The target is an arrestin-like N-terminal domain-containing protein from an unclassified Picosynechococcus.

Target sequence: MIDLQLEQSQIALSHTLSGEFTWQPDNPDKEPKSAKVSMAWFTEGRGTRDYQTVVSQSIEPERLLKFRQRPFEFQLAVPYDAPLTYNGHMFRLMWEVEVRIVFPGIFRPKEKVTQIIQVVPH

Starting antibody Fv, numbered sequentially along each chain: VH: QVQLVQSGGGLVKPGGSLRLSCAASGFTLGLYAMSWIRQAPGKGLEWVSDISPKYDFTEYADFVKGRLTISRDNVKNSMYLHMNSLRVEDTAVYYCARYDLGFDVWGQGTLVTVSA VL: EIVMTQSPGTLSLSPGETATLSCRASQMLRFNTVAWYQQRRGQAPRLLIYGASNRYTDTPDRFRGSGSGTDFILTISRLEPEDFAVYYCQYARSGTVTFGQGTKLEIK

Predicted structure:
């Protein structure tokens, strides 16, 4: 189980979003293969759904094992040229922060959590 | 019975070296985050270093400055603190401790005295 | 870097009284992964409370932890002679472990 806490749910372009997460493994016997904290935007509405990861921080598995039930602190910088949050009638552009932990296996089992954020003008 | 048994302390002159030992019984030491914590006479607890489960990912307090090194021997179910270039201010009781939601298992402590 | 500051430095009470020990973080903690330890004279520390409010195994019910954010409290009701000891709070996150400087609970 991953518990994710952000300093704030709204952030301006060119600013840095800080947060922490804790991880309590669903299966304590399995070792993680990889882990990331990322920030992405995606669209909803007419047409094909777009999804774009704009920044991420990779976490070594051995650090992640050390931080079992200890908060892991992270910082993600919002690019100056990223799109803003938009909540229109026919089209929405939304942003999220995701923590993802991937394990070895045929279907690459994973634990993840996401939180919606708002990206506003500088 | 889960316990940590320490050995290896003593009196040493400034600039000297020591190796502290911490042996686990009743659990597999390498499956837990393990730490060294020290306490100068009449003072509080001070974290020194830790080592990750299963791998050798280590971290150290800033005051260590490369003088102290944590290691683990999974065959002996033990961990060590290799102490070099010791200073008078390193005089303390040194504890090994297991981390699981907090430091839930502690060794009995080993006194290190650094004096001329 | 988070500093944990305990108050008071020394607390003088009699058996049967209630002790209130404070631990303040230098900044808001997002997770209340605060632990409390008891250290009797000449002994290793002993875990009492983890996660701010959860009693560890064999911790008597008279020990209660509370708090969130910056302010954390250990309350010891109906003090017994063996409770007169030094108490430490502790916080850990990625990269660091920090103890408070301790509160000595002494008999009046």
């Amino acid at each position: 189980m991953i518990d994710l806490q952000l300093e704030q749910s709204q952030i301006a372009l060119s600013h840095t979003l800080s947060g922490e997460f804790t991880w309590q493994p669903d299966n304590p016997d399995k070792e993680p293969k990889s882990a990331k904290v990322s920030m992405a935007w995606f669209t909803e509405g007419r047409g094909t759904r777009d999804y774009q990861t704009v920044v991420s921080q990779s976490i070594e598995p051995e650090r992640l094992l050390k931080f079992r039930q200890r908060p892991f602190e992270f910082q993600l910088a919002v690019p100056y040229d990223a799109p803003l949050t938009y909540n229109g009638h026919m089209f929405r552009l939304m942003w999220e922060v995701e923590v993802r932990i991937v394990f070895p296996g045929i279907f690459r089992p994973k634990e993840k959590v996401t939180q919606i954020i708002q990206v506003v003008p500088h | 019975q889960v316990q940590l048994v320490q050995s290896g302390g003593g009196l040493v002159k400034p600039g000297g070296s020591l190796r502290l030992s911490c042996a686990a019984s009743g659990f597999t030491l390498g499956l837990y985050a393990m730490s060294w914590i020290r306490q100068a006479p009449g003072k509080g607890l001070e974290w020194v270093s830790d080592i990750s489960p299963k791998y050798d990912f280590t971290e150290y307090a800033d005051f260590v400055k490369g003088r102290l090194t944590i290691s683990r021997d999974n065959v002996k179910n033990s961990m060590y603190l290799h102490m070099n270039s010791l200073r008078v201010e390193d005089t303390a009781v040194y504890y090994c401790a297991r981390y699981d939601l907090g430091f839930d298992v502690w060794g009995q402590g080993t006194l290190v005295t650094v004096s001329a | 870097e988070i500093v944990m500051t305990q108050s008071p430095g020394t607390l003088s009470l009699s058996p049967g009284e209630t002790a209130t020990l404070s631990c303040r973080a230098s900044q808001m903690l997002r997770f209340n992964t605060v632990a409390w330890y008891q250290q009797r004279r000449g002994q290793a520390p002993r875990l009492l409370i983890y996660g701010a409010s959860n009693r560890y195994t064999d911790t008597p019910d008279r020990f209660r932890g509370s708090g969130s954010g910056t302010d954390f409290i250990l309350t010891i009701s109906r003090l017994e002679p063996e409770d007169f000891a030094v108490y430490y709070c502790q916080y850990a996150r990625s990269g660091t472990v920090t103890f408070g400087q301790g509160t000595k609970l002494e008999i009046k």

All structures and binding effects described here come from computation, and none has been measured.

## Design 1

VL Tyr91Lys and Thr96Ile together make the modelled interaction much weaker. In the parent, here the starting Fv, these CDR-L3 residues lie by one target loop: Tyr91 grazes Pro71 and nearby Glu20, while Thr96 makes a backbone hydrogen bond to Arg70. A lysine near that arginine may be unfavorable, but the variant has no reliable pose to check.

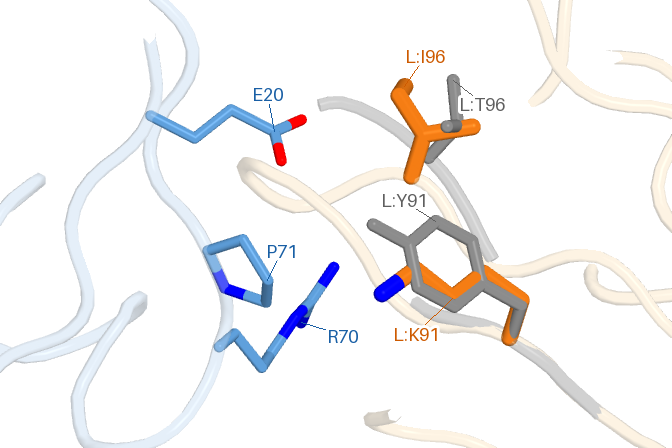
VL Tyr91Lys and Thr96Ile laid onto the parent's pose near Glu20, Arg70 and Pro71, with old side chains gray, new ones orange and target residues blue. Only one of the repeated predictions is pictured each time, with dashes for its possible hydrogen bonds; the text goes by what most predictions agree on, which may be fewer bonds.

## Design 2

With VH Ser52Arg and VL Arg30Lys, the design comes out far behind in the prediction. Ser52, in CDR-H2, sits against the target's Lys66, where arginine would add bulk and like charge. Arg30, in CDR-L1, forms salt bridges with target Glu7 and Glu20, which lysine might span less well. Either explanation is conjecture, since no dependable complex emerges.

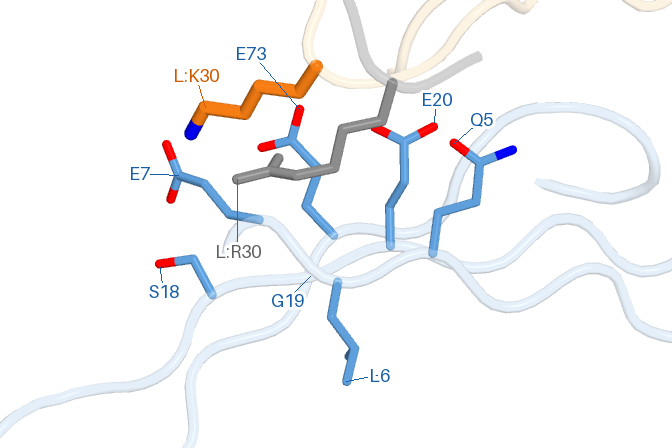
VL Arg30Lys beside target Gln5, Glu7 and Glu20.

## Design 3

VH Thr58Ala strengthens the modelled interaction and is carried forward. The CDR-H2 threonine has no steady target contact, and alanine only brushes Lys66. Elsewhere, VH Lys54 gains a hydrogen bond to the target's Asp29 backbone, while VL Arg93 and Thr96 lose backbone hydrogen bonds to Arg70. These contacts do not readily explain the gain.

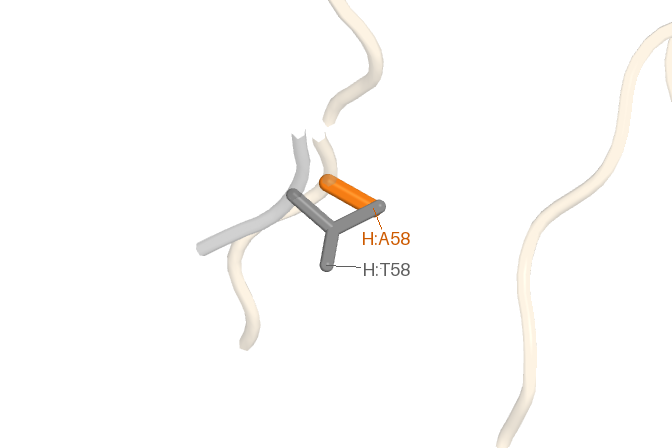
VH Thr58Ala, with no target residue close enough to draw.

## Design 4

Combining VL Arg30Gln and Phe31Tyr leaves the design far behind its new parent in the prediction. No pose can be trusted, but glutamine necessarily gives up the salt bridges to Glu7 and Glu20. Phe31 lies across the target's strands, touching Asp3, Gln5, Glu20, Phe21 and Thr22, plus loop residue Pro71, and an added hydroxyl may not fit there.

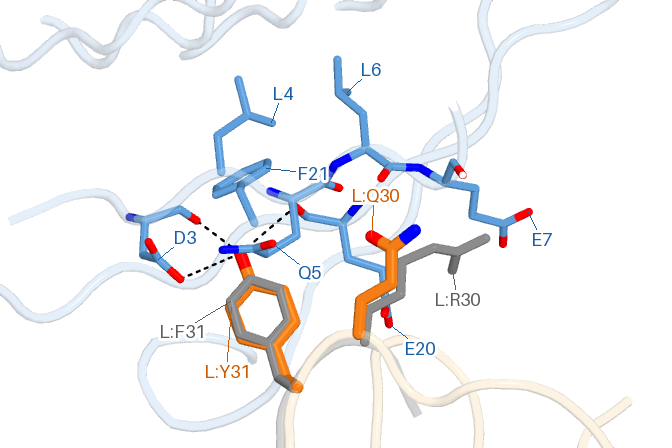
VL Arg30Gln and Phe31Tyr near target Asp3, Gln5, Glu7 and Glu20.

## Design 5

The modelled interaction gets weaker with VH Ser52Asn and Tyr55Arg. Asn52 adds a hydrogen bond to the backbone of Glu62 in the target's helix. Arg55 forms salt bridges with Glu31 and Glu62 but gives up the tyrosine's packing on Leu65. VH Phe57 also loses Lys66, and VH Leu31 its backbone hydrogen bond to Arg68. Exposed charge pairs may be poor compensation for close packing.

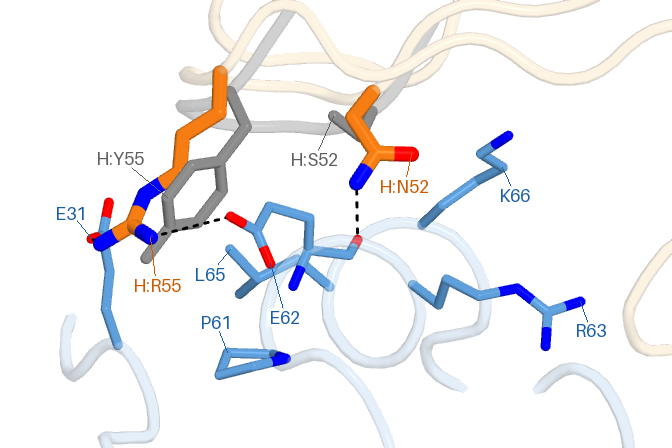
VH Ser52Asn and Tyr55Arg with target Glu31, Glu62, Leu65 and Lys66.

## Design 6

Pairing VH Tyr55Arg with VL Phe31Trp weakens the modelled interaction sharply. The aromatic ring that covers Leu65 is removed again, and the larger indole may crowd the strand surface that Phe31 occupies. Without a credible pose, neither effect can be confirmed.

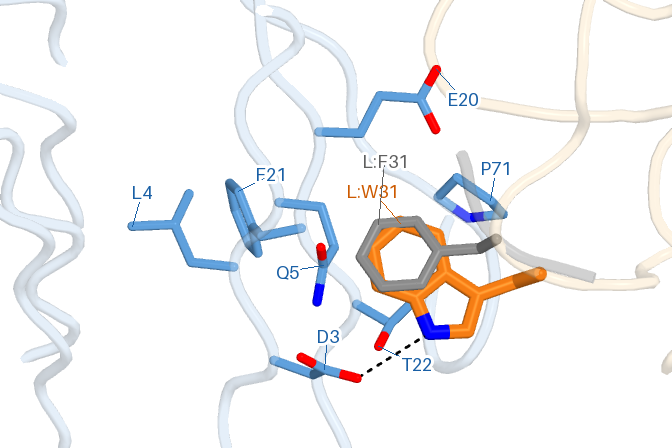
VL Phe31Trp near target Gln5, Glu20, Phe21 and Thr22.

## Design 7

VH Pro53Lys plus Asp100Glu comes out far behind in the prediction. Pro53 rests on the helix at Leu65 and Lys66, so lysine would put a flexible, positive side chain beside another. In CDR-H3, Asp100 hydrogen-bonds to target Gln69, and glutamate may be too long to do so. The variant's placement remains uncertain.

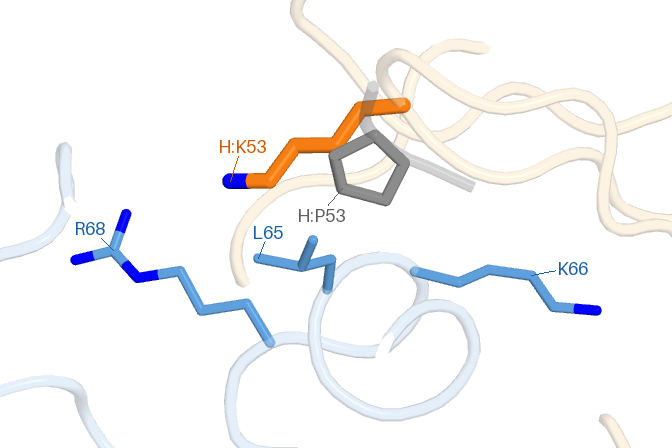
VH Pro53Lys beside target Leu65, Lys66 and Arg68.

## Design 8

Substituting VH Lys54Ala and VL Arg93Lys gives a much weaker modelled interaction. Lys54 reaches the target loop carrying Asp29 and Glu31, which alanine is too short to do in the same way. Arg93 rests on Pro71 and pairs with Glu20 and Glu73. Lysine keeps the charge but lacks the broad guanidinium group, which might matter, though no reliable structure shows this.

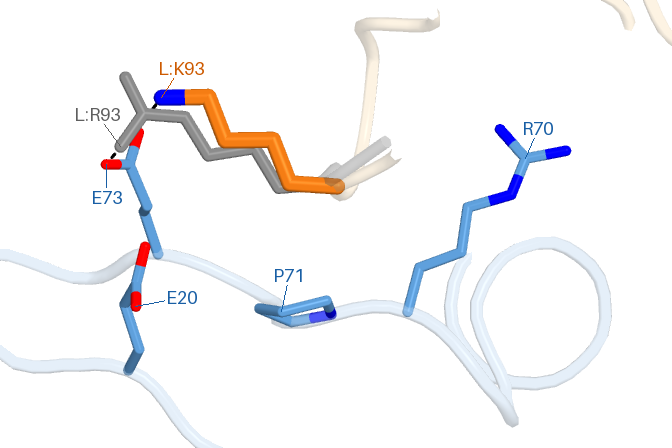
VL Arg93Lys near target Glu20, Pro71 and Glu73.

## Design 9

With VH Leu101Val and VL Arg93Leu, the prediction puts the design far behind. Leu101, in CDR-H3, lies against target Gln69 and hydrogen-bonds to it through the backbone, and the shorter valine may cover it less well. Leucine at VL 93 cannot pair with either glutamate. Again, no pose is convincing.

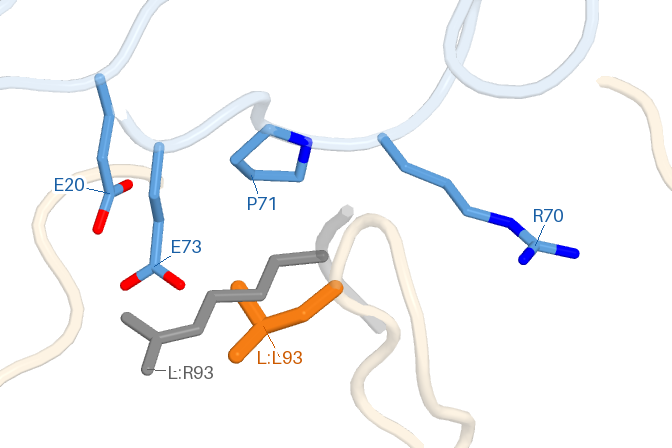
VL Arg93Leu near target Glu20, Pro71 and Glu73.

## Design 10

VH Leu101Tyr with VL Phe31Ile makes the modelled interaction much stronger, and both pass into the parent. Tyr101 keeps the Gln69 contacts and extends to target Gln24. Ile31 gives up Asp3 but retains the other packing and adds a backbone hydrogen bond to Glu20. VH Tyr32 and Ala33 now meet Pro28 and Lys66, respectively, while the salt bridges from VH Asp50 to Arg70 and VL Arg93 to Glu20 disappear. Broader packing plausibly outweighs those losses, though the substitutions cannot be credited separately.

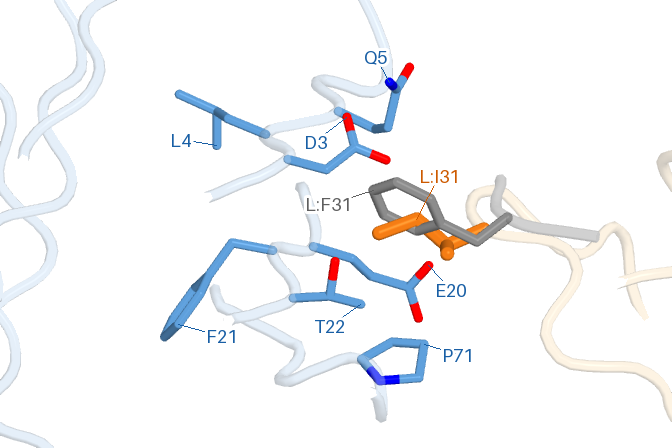
VL Phe31Ile with target Asp3, Gln5, Glu20 and Thr22.

## Design 11

VH Leu31Asn and Ala33Pro, both in CDR-H1, leave the modelled interaction essentially unchanged, so the parent stays. Asn31 keeps the backbone hydrogen bond to Arg68 and adds a bond to Asp29, while proline meets Lys66 as alanine does. VH Tyr101 gains a hydrogen bond to Gln24, but VH Tyr55 loses its bond to Glu31, so the changes may cancel.

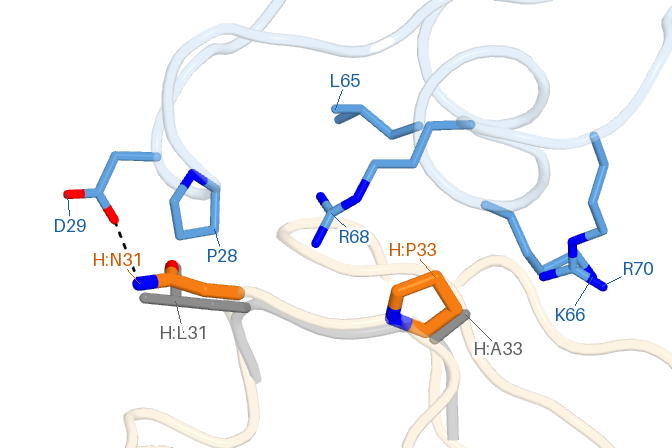
VH Leu31Asn and Ala33Pro near target Asp29, Lys66 and Arg68.

## Design 12

When VH Leu31Asn accompanies VL Ser94Asn, the design falls far behind in the prediction. Asn31 still bonds to Arg68. In CDR-L3, Asn94 preserves the main-chain hydrogen bond with Pro71 but loses the serine's packing on target Phe67 and Phe72. The new contacts of VH Tyr32 and Ala33 go too. Since Asn31 is tolerated in design 11, the likelier problem is a larger polar group beside those phenylalanines.

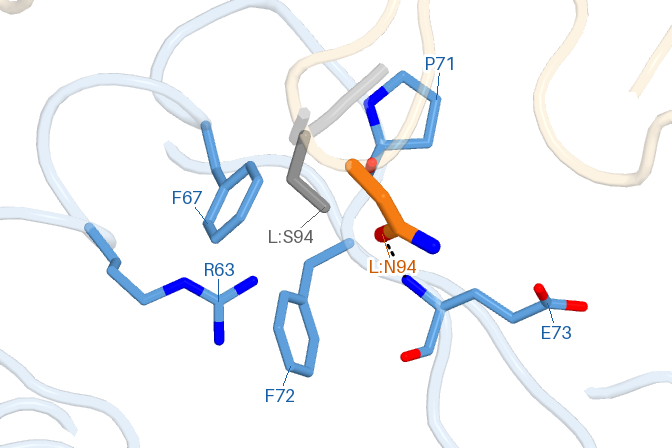
VL Ser94Asn beside target Phe67, Pro71 and Phe72.

## Design 13

For VL Ile31Phe with Gly95Ser, the modelled interaction is much weaker. Phe31 regains Asp3 and drops the backbone hydrogen bond to Glu20. Ser95, like the glycine, only skims Phe67, and now Arg70 too, but neighboring Ser94 loses its packing on Phe67 and VH Tyr32 leaves Pro28. Replacing glycine may distort CDR-L3. Here, as in design 12, the salt bridges lost in design 10 return without rescuing the outcome.

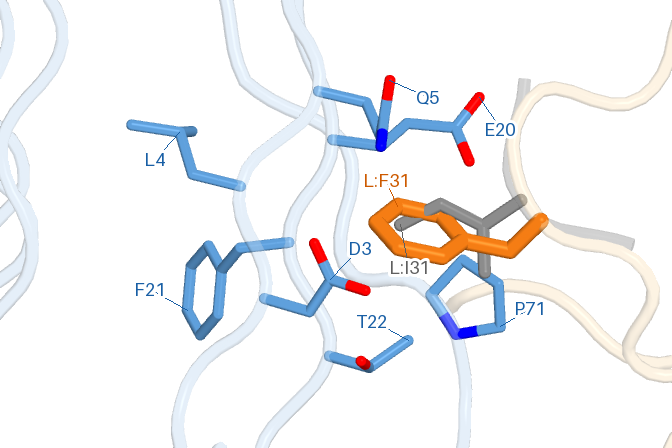
VL Ile31Phe with target Asp3, Gln5, Glu20 and Thr22.

## Design 14

VH Ala33Pro together with VL Ile31Phe comes out ahead in the prediction and becomes the parent. Pro33 stays against Lys66, and Phe31 extends the isoleucine's footprint to Asp3 and Leu4, giving up the Glu20 hydrogen bond. VH Lys54 gains packing and a salt bridge with Asp29. Neither substitution is isolated, but this result points to Ser95 as the liability in design 13.

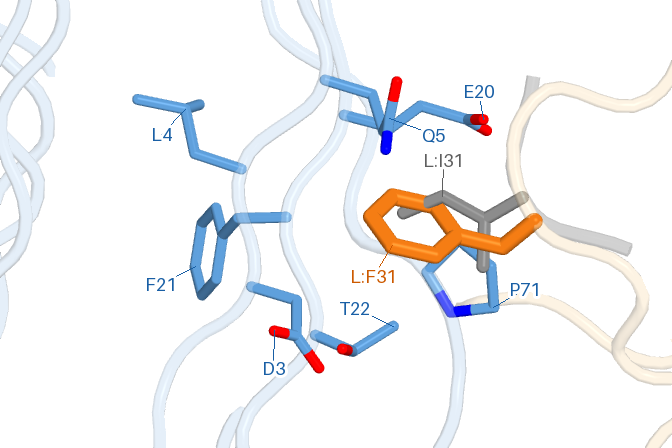
VL Ile31Phe near target Asp3, Leu4, Phe21 and Pro71.

## Design 15

Introducing VH Leu31Phe and VL Phe31Gln weakens the modelled interaction. The new VH phenylalanine keeps the Arg68 backbone bond and adds packing on Pro28 and Asp29. The VL glutamine hydrogen-bonds to Asp3, Glu20 and Thr22 but no longer packs against Leu4, Phe21 or Pro71. The polar bonds probably fail to repay that lost nonpolar contact, although the VH substitution could also contribute.

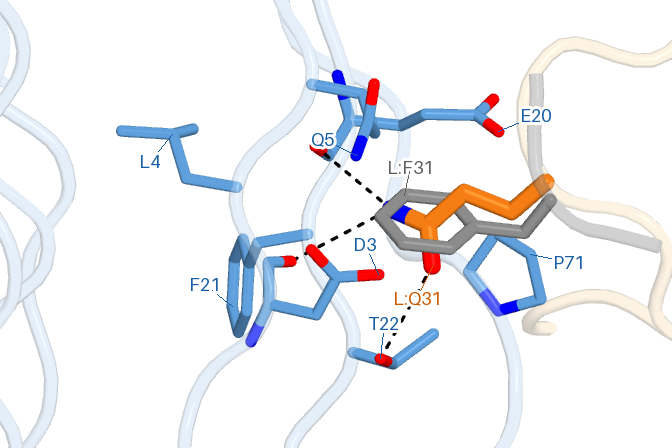
VL Phe31Gln with target Asp3, Glu20, Phe21 and Thr22.

## What the target wants

Design 14 is the best overall, far ahead of the start in the prediction, with a confidently modelled interface. It carries VH Ala33Pro, Thr58Ala and Leu101Tyr, and its VL is back to the starting sequence.

Final sequence: VH: QVQLVQSGGGLVKPGGSLRLSCAASGFTLGLYPMSWIRQAPGKGLEWVSDISPKYDFAEYADFVKGRLTISRDNVKNSMYLHMNSLRVEDTAVYYCARYDYGFDVWGQGTLVTVSA VL: EIVMTQSPGTLSLSPGETATLSCRASQMLRFNTVAWYQQRRGQAPRLLIYGASNRYTDTPDRFRGSGSGTDFILTISRLEPEDFAVYYCQYARSGTVTFGQGTKLEIK

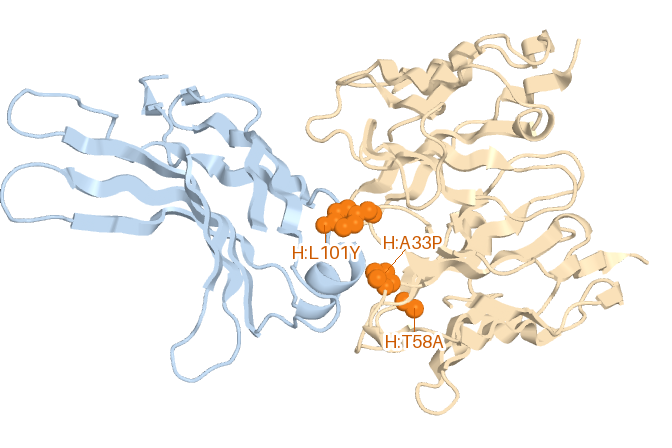
The final complex, with the target pale blue, the binder pale orange and side chains that differ from the start as orange spheres.

Along the target's helix, the predictions favor close packing from VH Pro33, Ser52, Pro53, Tyr55 and Phe57, with acidic VH Asp50 and Glu59 pairing with Lys66. They also favor alanine at VH 58, lysine at VH 54 facing Asp29 and Glu31, and tyrosine at VH 101 spanning Gln24 and Gln69.

On the strands, the favored designs have hydrophobic phenylalanine or isoleucine at VL 31, with arginines at VL 30 and 93 meeting the target's glutamates. Beside Phe67 and Phe72, they keep small residues, VL Ser94 and Gly95.

The predictions argue against adding positive charge along the helix, replacing either VL arginine, enlarging VL 94 or 95, or trading nonpolar packing for extra polar bonds. These preferences rest mostly on paired substitutions, so each is tentative for any single position.